# Substitutions in a minibinder against an HrcA-type winged-helix domain

The surface covered by the binder had two parts: an extended N-terminal segment rich in hydrophobic side chains, and a neighbouring helical face bearing a tyrosine, threonines and several basic residues. It belongs to a winged helix-turn-helix transcription repressor HrcA DNA-binding domain-containing protein from Planctomycetota.

Target sequence: MPWVLEFTEADLDRPPSEPEKMAETVRAMFDGETPVRTKDVAAKLERNYGTVKTHLHRAARMGLLECVPRKGWLPVSSK

Starting minibinder, 90 residues: MIEELMKQVFEHGEKLAPVLNKIKNMPLSKEEREHKYEALDLLFSAMAFLEGAGKDEPQSPEEEQQIISYLINMRDEIIKYYKILSPLLN

Folding the sequences together gives this model.
Amino acid sequence: MPWVLEFTEADLDRPPSEPEKMAETVRAMFDGETPVRTKDVAAKLERNYGTVKTHLHRAARMGLLECVPRKGWLPVSSK
Amino acid sequence: MIEELMKQVFEHGEKLAPVLNKIKNMPLSKEEREHKYEALDLLFSAMAFLEGAGKDEPQSPEEEQQIISYLINMRDEIIKYYKILSPLLN
């Protein structure tokens, strides 16, 4: 467990946030079935892999994406 | 090296997080508020990495190097914001 932080992502007051942008990117790349891979998001955005991976995980923690272990990311409205 | 960097990120985050909590409701200048938000954004990323993103092994040397450079920058930024914000608690 990391440290206690008495804030939420909403407290940042900077829409659209990086996690929100990641969720929109995943939604745009999603074919309706296949989880979108982290490396493909990073390549599409031409951004650092660690940065993209981290923001995708932030998006999942905010309920915007679903992580499918070892496969990738789904938009929340998908099964 | 990734494991050591994650330990350093965790250790410095342990110092910065209480500072942010203590200044949460403090009246701040515009510049001070901006630093607070930047530090918060940084710690949300650190928390997400330590609890999730960092548990997956990189699939290539290129991904590994990008994770390493990301963590180095994250650690250095946490240290920077601690130095900027902790004096507010005088």

In the starting model, binder helices 1 and 2 held the N-terminal segment around target W3, L5 and F7. Helix 2 continued past target R58 and R61, the following loop met target K53, and helix 3 lay against target Y49. All structures and outcomes here were computed, so every change in binding is a prediction rather than a measurement.

Each variant was compared with the parent, meaning the best design at that point. Substitutions are always in the binder, and target residues are marked as such.

1. A48W+Y70H was predicted to bind far worse than the starting design. In the parent, A48 sat against target R58, while Y70 lay over target G50 and T51 and hydrogen-bonded to target T54. The variant could not be placed reliably, so its contacts are unknown. Tryptophan may have crowded the arginine, or the shorter histidine may have failed to reach the threonine.

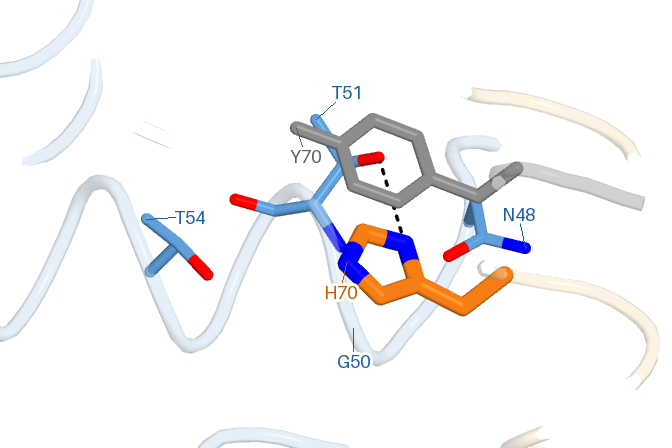
Y70H near target G50, T51 and T54, with the old side chain in gray, the new one in orange and target residues in blue. Throughout, dashed lines are the polar contacts of just the one model drawn; the text follows the consensus of the predictions, so the two can differ.

2. With E14I+L40M+Q66D, predicted affinity was lower. I14 still touched target W3, and M40 kept target F7 and L12 while adding target D11. The clearer loss was at position 66, where glutamine had hydrogen-bonded to target N48 and the backbone of target Y49, and aspartate merely rested against them. Being shorter and lacking a side-chain donor, aspartate is a plausible cause, although it was not tested alone.

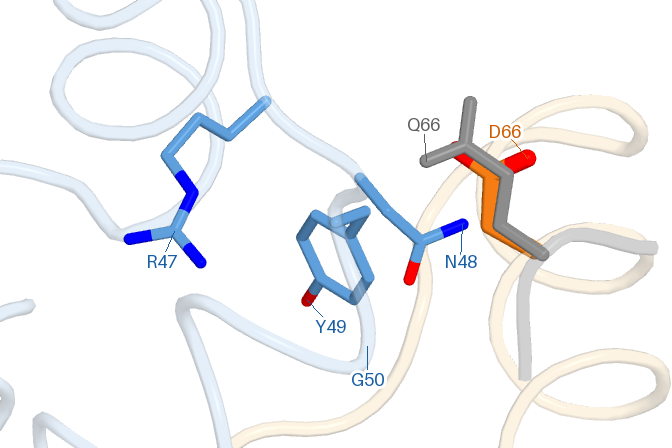
Q66D beside target R47, N48, Y49 and G50.

3. F44T+A53G+E63I was predicted to be tolerated, with about the same binding, and the parent was retained. F44 had spread across target L5, F7, T8, E9 and L12, whereas threonine touched only target R58. G53 gave up most of the alanine's contact, and I63 stayed on target Y49. The contacts do not readily explain why these losses cost so little, though new packing elsewhere, including L20 on target F7, may have compensated.

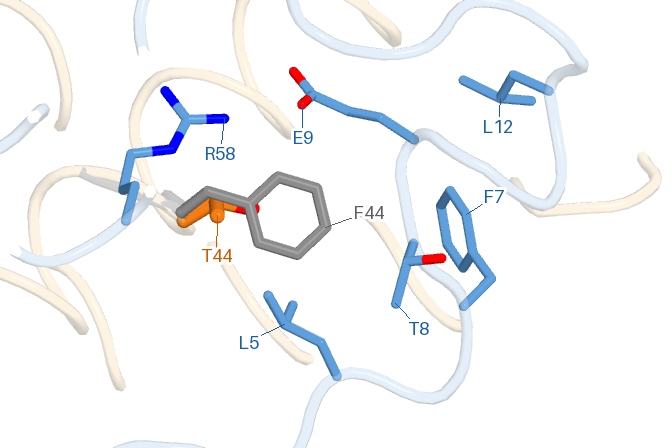
F44T among target L5, F7, E9, L12 and R58.

4. M47R+A48M+A53Q came out far behind in the prediction. No dependable binding mode emerged. M47 had nestled against target P2, W3 and L5, a nonpolar setting likely to suit a charged arginine poorly. Both alanines had also been close to the target's helical face, so longer side chains there may have added crowding.

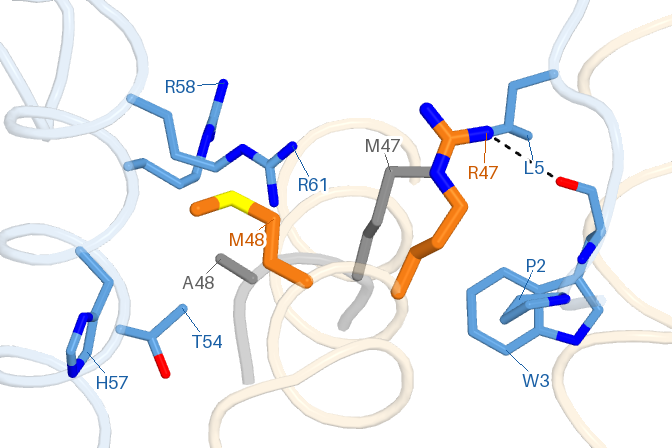
M47R and A48M with target P2, W3, L5, H57, R58 and R61.

5. The modelled interface deteriorated with L43D+F44Y+A53W. D43 remained against target W3 and L5 and gained a hydrogen bond to the tryptophan. Y44 bonded to the backbone of target F7 and T8 but lost target E9 and L12, and W53 only grazed target K53. The new hydrogen bonds may not have repaid the cost of stripping water from a carboxylate placed among hydrophobic groups.

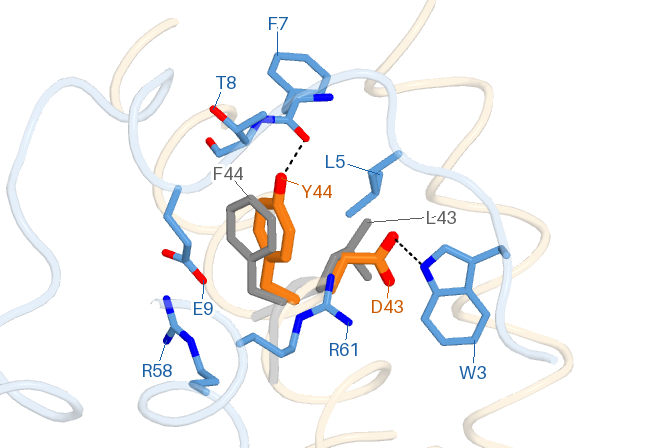
F44Y and L43D alongside target W3, L5, F7 and T8.

6. F44W+A48E+S69T left predicted affinity essentially unchanged and was not carried forward. W44 kept only target F7 and L12 from the phenylalanine's patch, and T69, like the serine, hardly reached target N48. E48 lay along target T54, H57 and R58 and formed a salt bridge with target R61, while E51 lost its own bridge to that arginine. Position 48 could therefore hold a longer side chain, perhaps because this one complemented the basic surroundings.

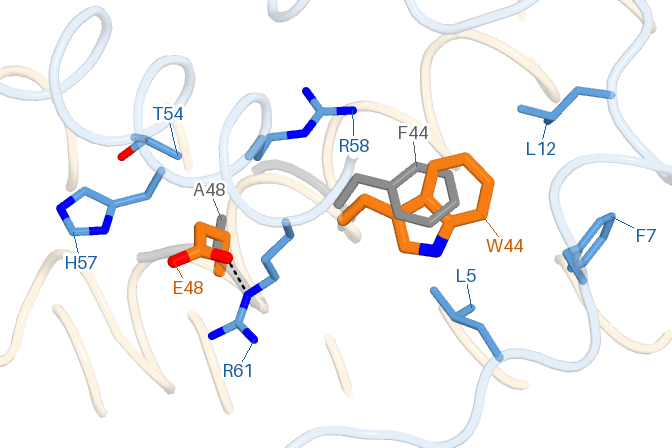
F44W and A48E with target F7, L12, H57, R58 and R61.

7. L40M+D56Q+Y70Q was predicted to be severely damaging. The complex was too uncertain for its contacts to be read. In the parent, L40 had touched target F7 and L12, and D56 target K53. Methionine at 40 had been compatible with a defined complex in variant 2, which casts more suspicion on removing the acid beside the lysine or the Y70 ring over target G50 and T51.

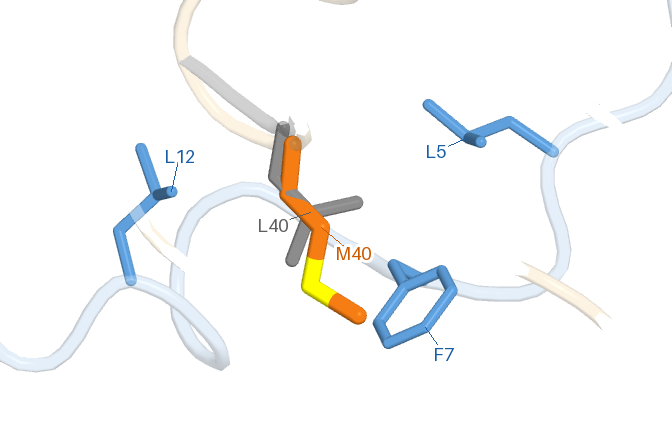
L40M near target L5, F7 and L12, with the variant superimposed on the parent's pose.

8. For F10Y+L40F+M47W, predicted affinity was much lower. All three original residues had touched the target's N-terminal segment, with F10 and M47 sharing target P2 and W3. Enlarging them together may have left too little room for that segment, but the model gave no trustworthy arrangement in which to check this.

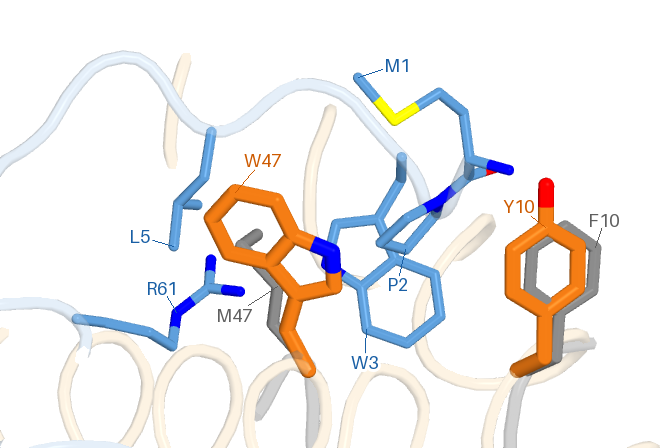
M47W and F10Y around target M1, P2, W3 and L5, with the variant overlaid on the parent's pose.

9. K24F+E63L+Q66T was also predicted to bind far worse. K24 had hydrogen-bonded to the backbone of target E6 and Q66 to that of target Y49, a residue E63 also touched. The variant's position on the target was unresolved. Phenylalanine has no side-chain donor and threonine has a short reach, so the binder may have lost polar anchors on both parts of the site.

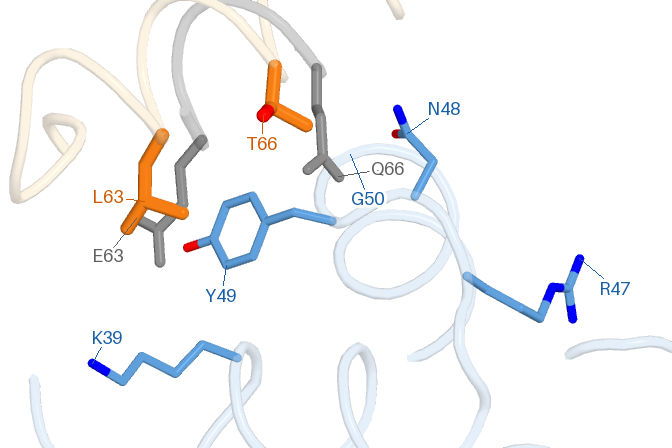
Q66T and E63L near target K39, N48, Y49 and G50.

10. S45N+M47A+E63V came out ahead in the prediction and became the parent. N45 preserved the serine's hydrogen bond to target R58 and added packing against target T54. A47 touched target M1 and P2, giving up the methionine's contact with target W3 and L5, while V63 stayed on target Y49. Elsewhere, F44 gained target M1 and F49 gained target K53, which A53 released. A small residue at 47 may have let the target's N-terminus settle closer, though any of the three substitutions could have contributed.

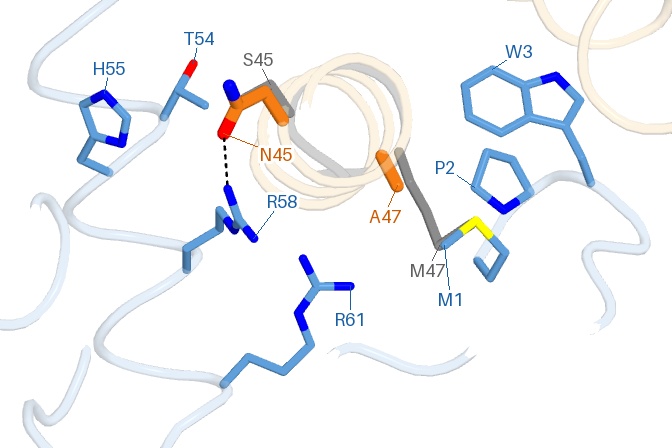
M47A and S45N with target M1, P2, W3, T54 and R58.

11. Against this new parent, F44D+K55E was predicted to bind worse. D44 formed salt bridges with target R14 and R61, but abandoned the hydrophobic patch and sat near the like charge of target E9. E55 kept the main-chain hydrogen bond to target R70 while losing the lysine's packing on target H57 and C67. D41 also lost its bridge to target R58. The new ion pairs apparently did not make up for these changes.

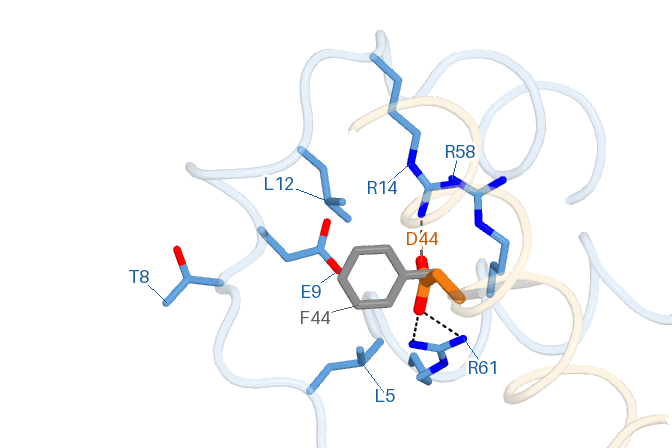
F44D among target L5, E9, L12, R14 and R61.

12. A47I+K55E lowered predicted affinity. Isoleucine touched target M1 and W3 in place of target M1 and P2, and F44 lost its contact with that methionine. E55 retained the lysine's contacts this time. The branched side chain at 47 may have disturbed the N-terminus, but since K55E was shared with variant 11, the charge reversal could also have been responsible.

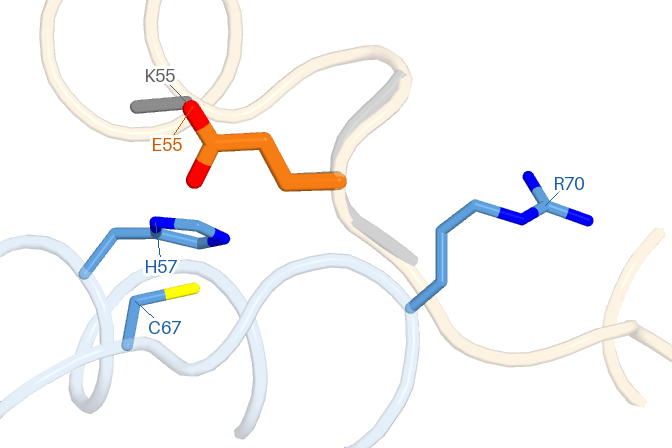
K55E beside target H57, C67 and R70.

13. With L20K+F44Y+Q66L, the modelled interface deteriorated sharply. The binder shifted on the target, and K20 left the leucine's partner, target L5, to form a salt bridge with target D11. Y44 no longer reached target M1 or L5, and L66 touched target Y49 without the glutamine's hydrogen bonds. N21, though unchanged, lost its bonds to the backbone of target V4 and E6, suggesting that the N-terminal segment had slipped out of register.

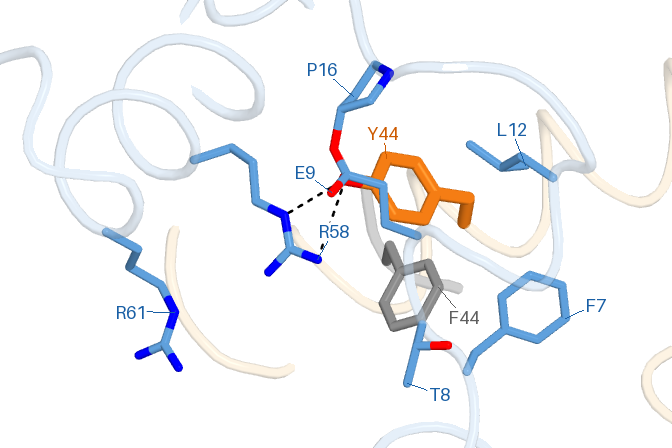
F44Y with target F7, T8, E9, L12 and R58.

14. F44K+Y70F fell far behind the parent in the prediction. K44 paired with target E9, but surrendered the ring's broad packing and brought a positive charge close to target R58. F70 still covered target G50 and T51 but, lacking the hydroxyl, could not hydrogen-bond to target T54. Either loss could have mattered, and this variant did not separate them.

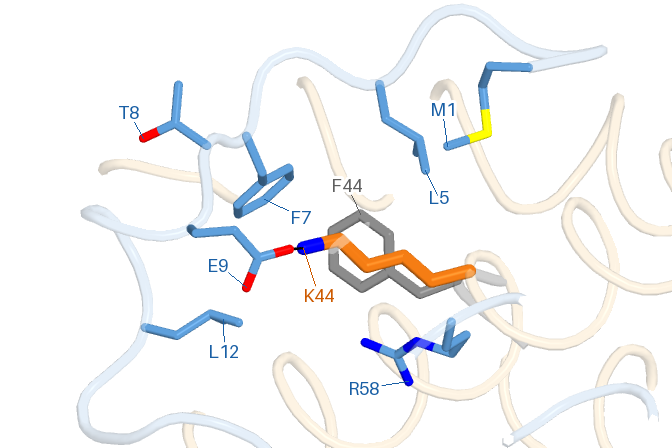
F44K among target L5, F7, E9, L12 and R58.

15. A48G+D56Q was predicted to be highly damaging. The model found no convincing placement for the binder. In the parent, D56 formed a salt bridge with target K53, which a neutral amide cannot reproduce. A48 only brushed the target, so any harm from glycine would more likely have come from destabilizing helix 2 than from lost contact.

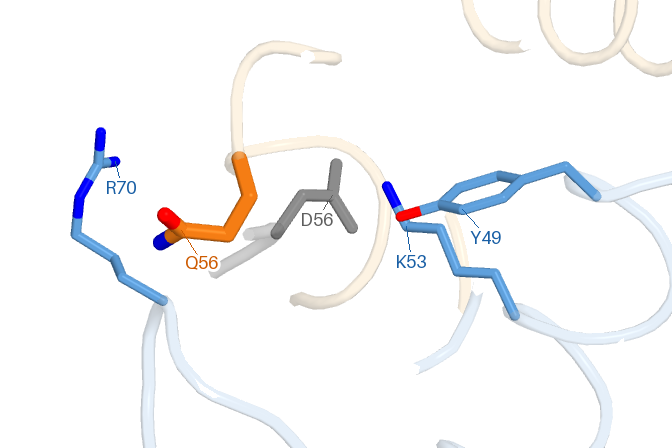
D56Q near target Y49, K53 and R70, with the variant superimposed on the parent's pose.

16. F10Y+Q59L was predicted to bind better, and both substitutions were carried forward. Y10 made the same contacts with target P2 and W3 as the phenylalanine. L59 settled against target Y49, which the glutamine had scarcely reached, and its loop neighbours joined in: D56 hydrogen-bonded to that tyrosine and E57 packed against it. The contacts point to a better-seated loop, although a contribution from Y10 cannot be excluded.

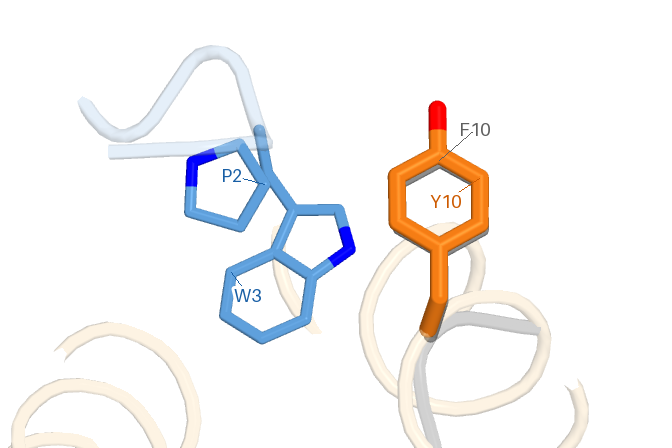
F10Y against target P2 and W3.

17. E34K+D41N+S60T raised predicted affinity and became the parent. Positions 34 and 60 had no persistent contact with the target before or after. N41 replaced the aspartate's salt bridge to target R58 with a hydrogen bond, and the backbone of G52 gained a bond to target K53, while A48 and E51 lost contacts with target H57 and M1, respectively. These exchanges do not clearly explain the gain.

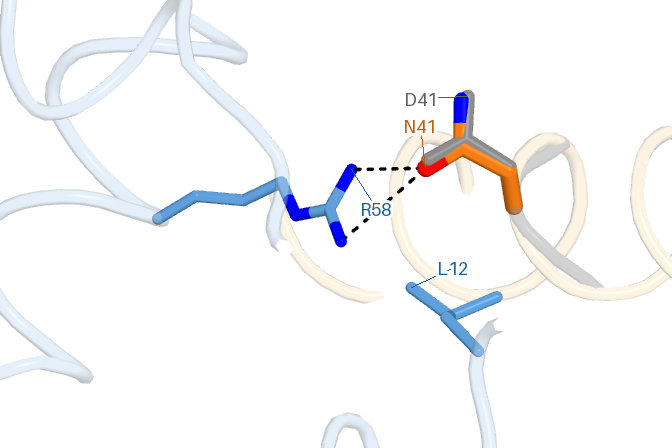
D41N beside target L12 and R58.

The best design overall was variant 17, which carried F10Y+E34K+D41N+S45N+M47A+Q59L+S60T+E63V. It was predicted to bind far better than the starting design, and its interface was modelled with confidence.

Final sequence: MIEELMKQVYEHGEKLAPVLNKIKNMPLSKEERKHKYEALNLLFNAAAFLEGAGKDEPLTPEVEQQIISYLINMRDEIIKYYKILSPLLN

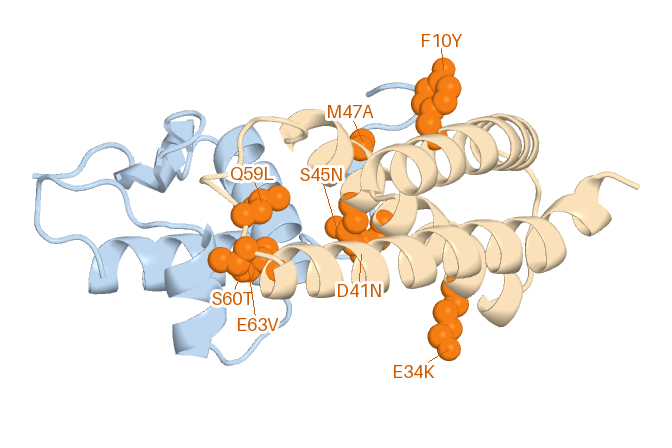
The final complex, with the target in pale blue, the binder in pale orange and side chains that differ from the start as orange spheres.

Along the target's N-terminal segment, the predictions favored a hydrophobic groove edged with hydrogen-bonding groups. Y10, A17, L43, A46 and L50 surrounded target W3, while L20, L40 and F44 covered the patch around target L5 and F7, and N21 and K24 held the exposed backbone. Alanine was the preferred residue at 47, where variants with arginine, tryptophan or isoleucine fell behind. Phenylalanine gave broad packing at 44, although threonine and tryptophan were tolerated in combination with other changes.

On the helical face, the favored design offered neutral amides, N41 and N45, to target R58 and an acid, D56, to target K53. It enclosed target Y49 with the aliphatic L59, V63 and I67, and used Q66 and Y70 to combine packing with hydrogen bonds. Position 48 accepted alanine or glutamate, whereas variants with glycine, methionine or tryptophan there fared much worse.

Because substitutions always came in groups, these preferences remain inferences. With that caution, the predictions argue against putting charges at 20, 43 or 44, reversing the charge at 55, or replacing L40, D56, Q66 or Y70. They favor preserving hydrophobic packing and hydrogen bonds to the target's backbone over trading either for a new salt bridge.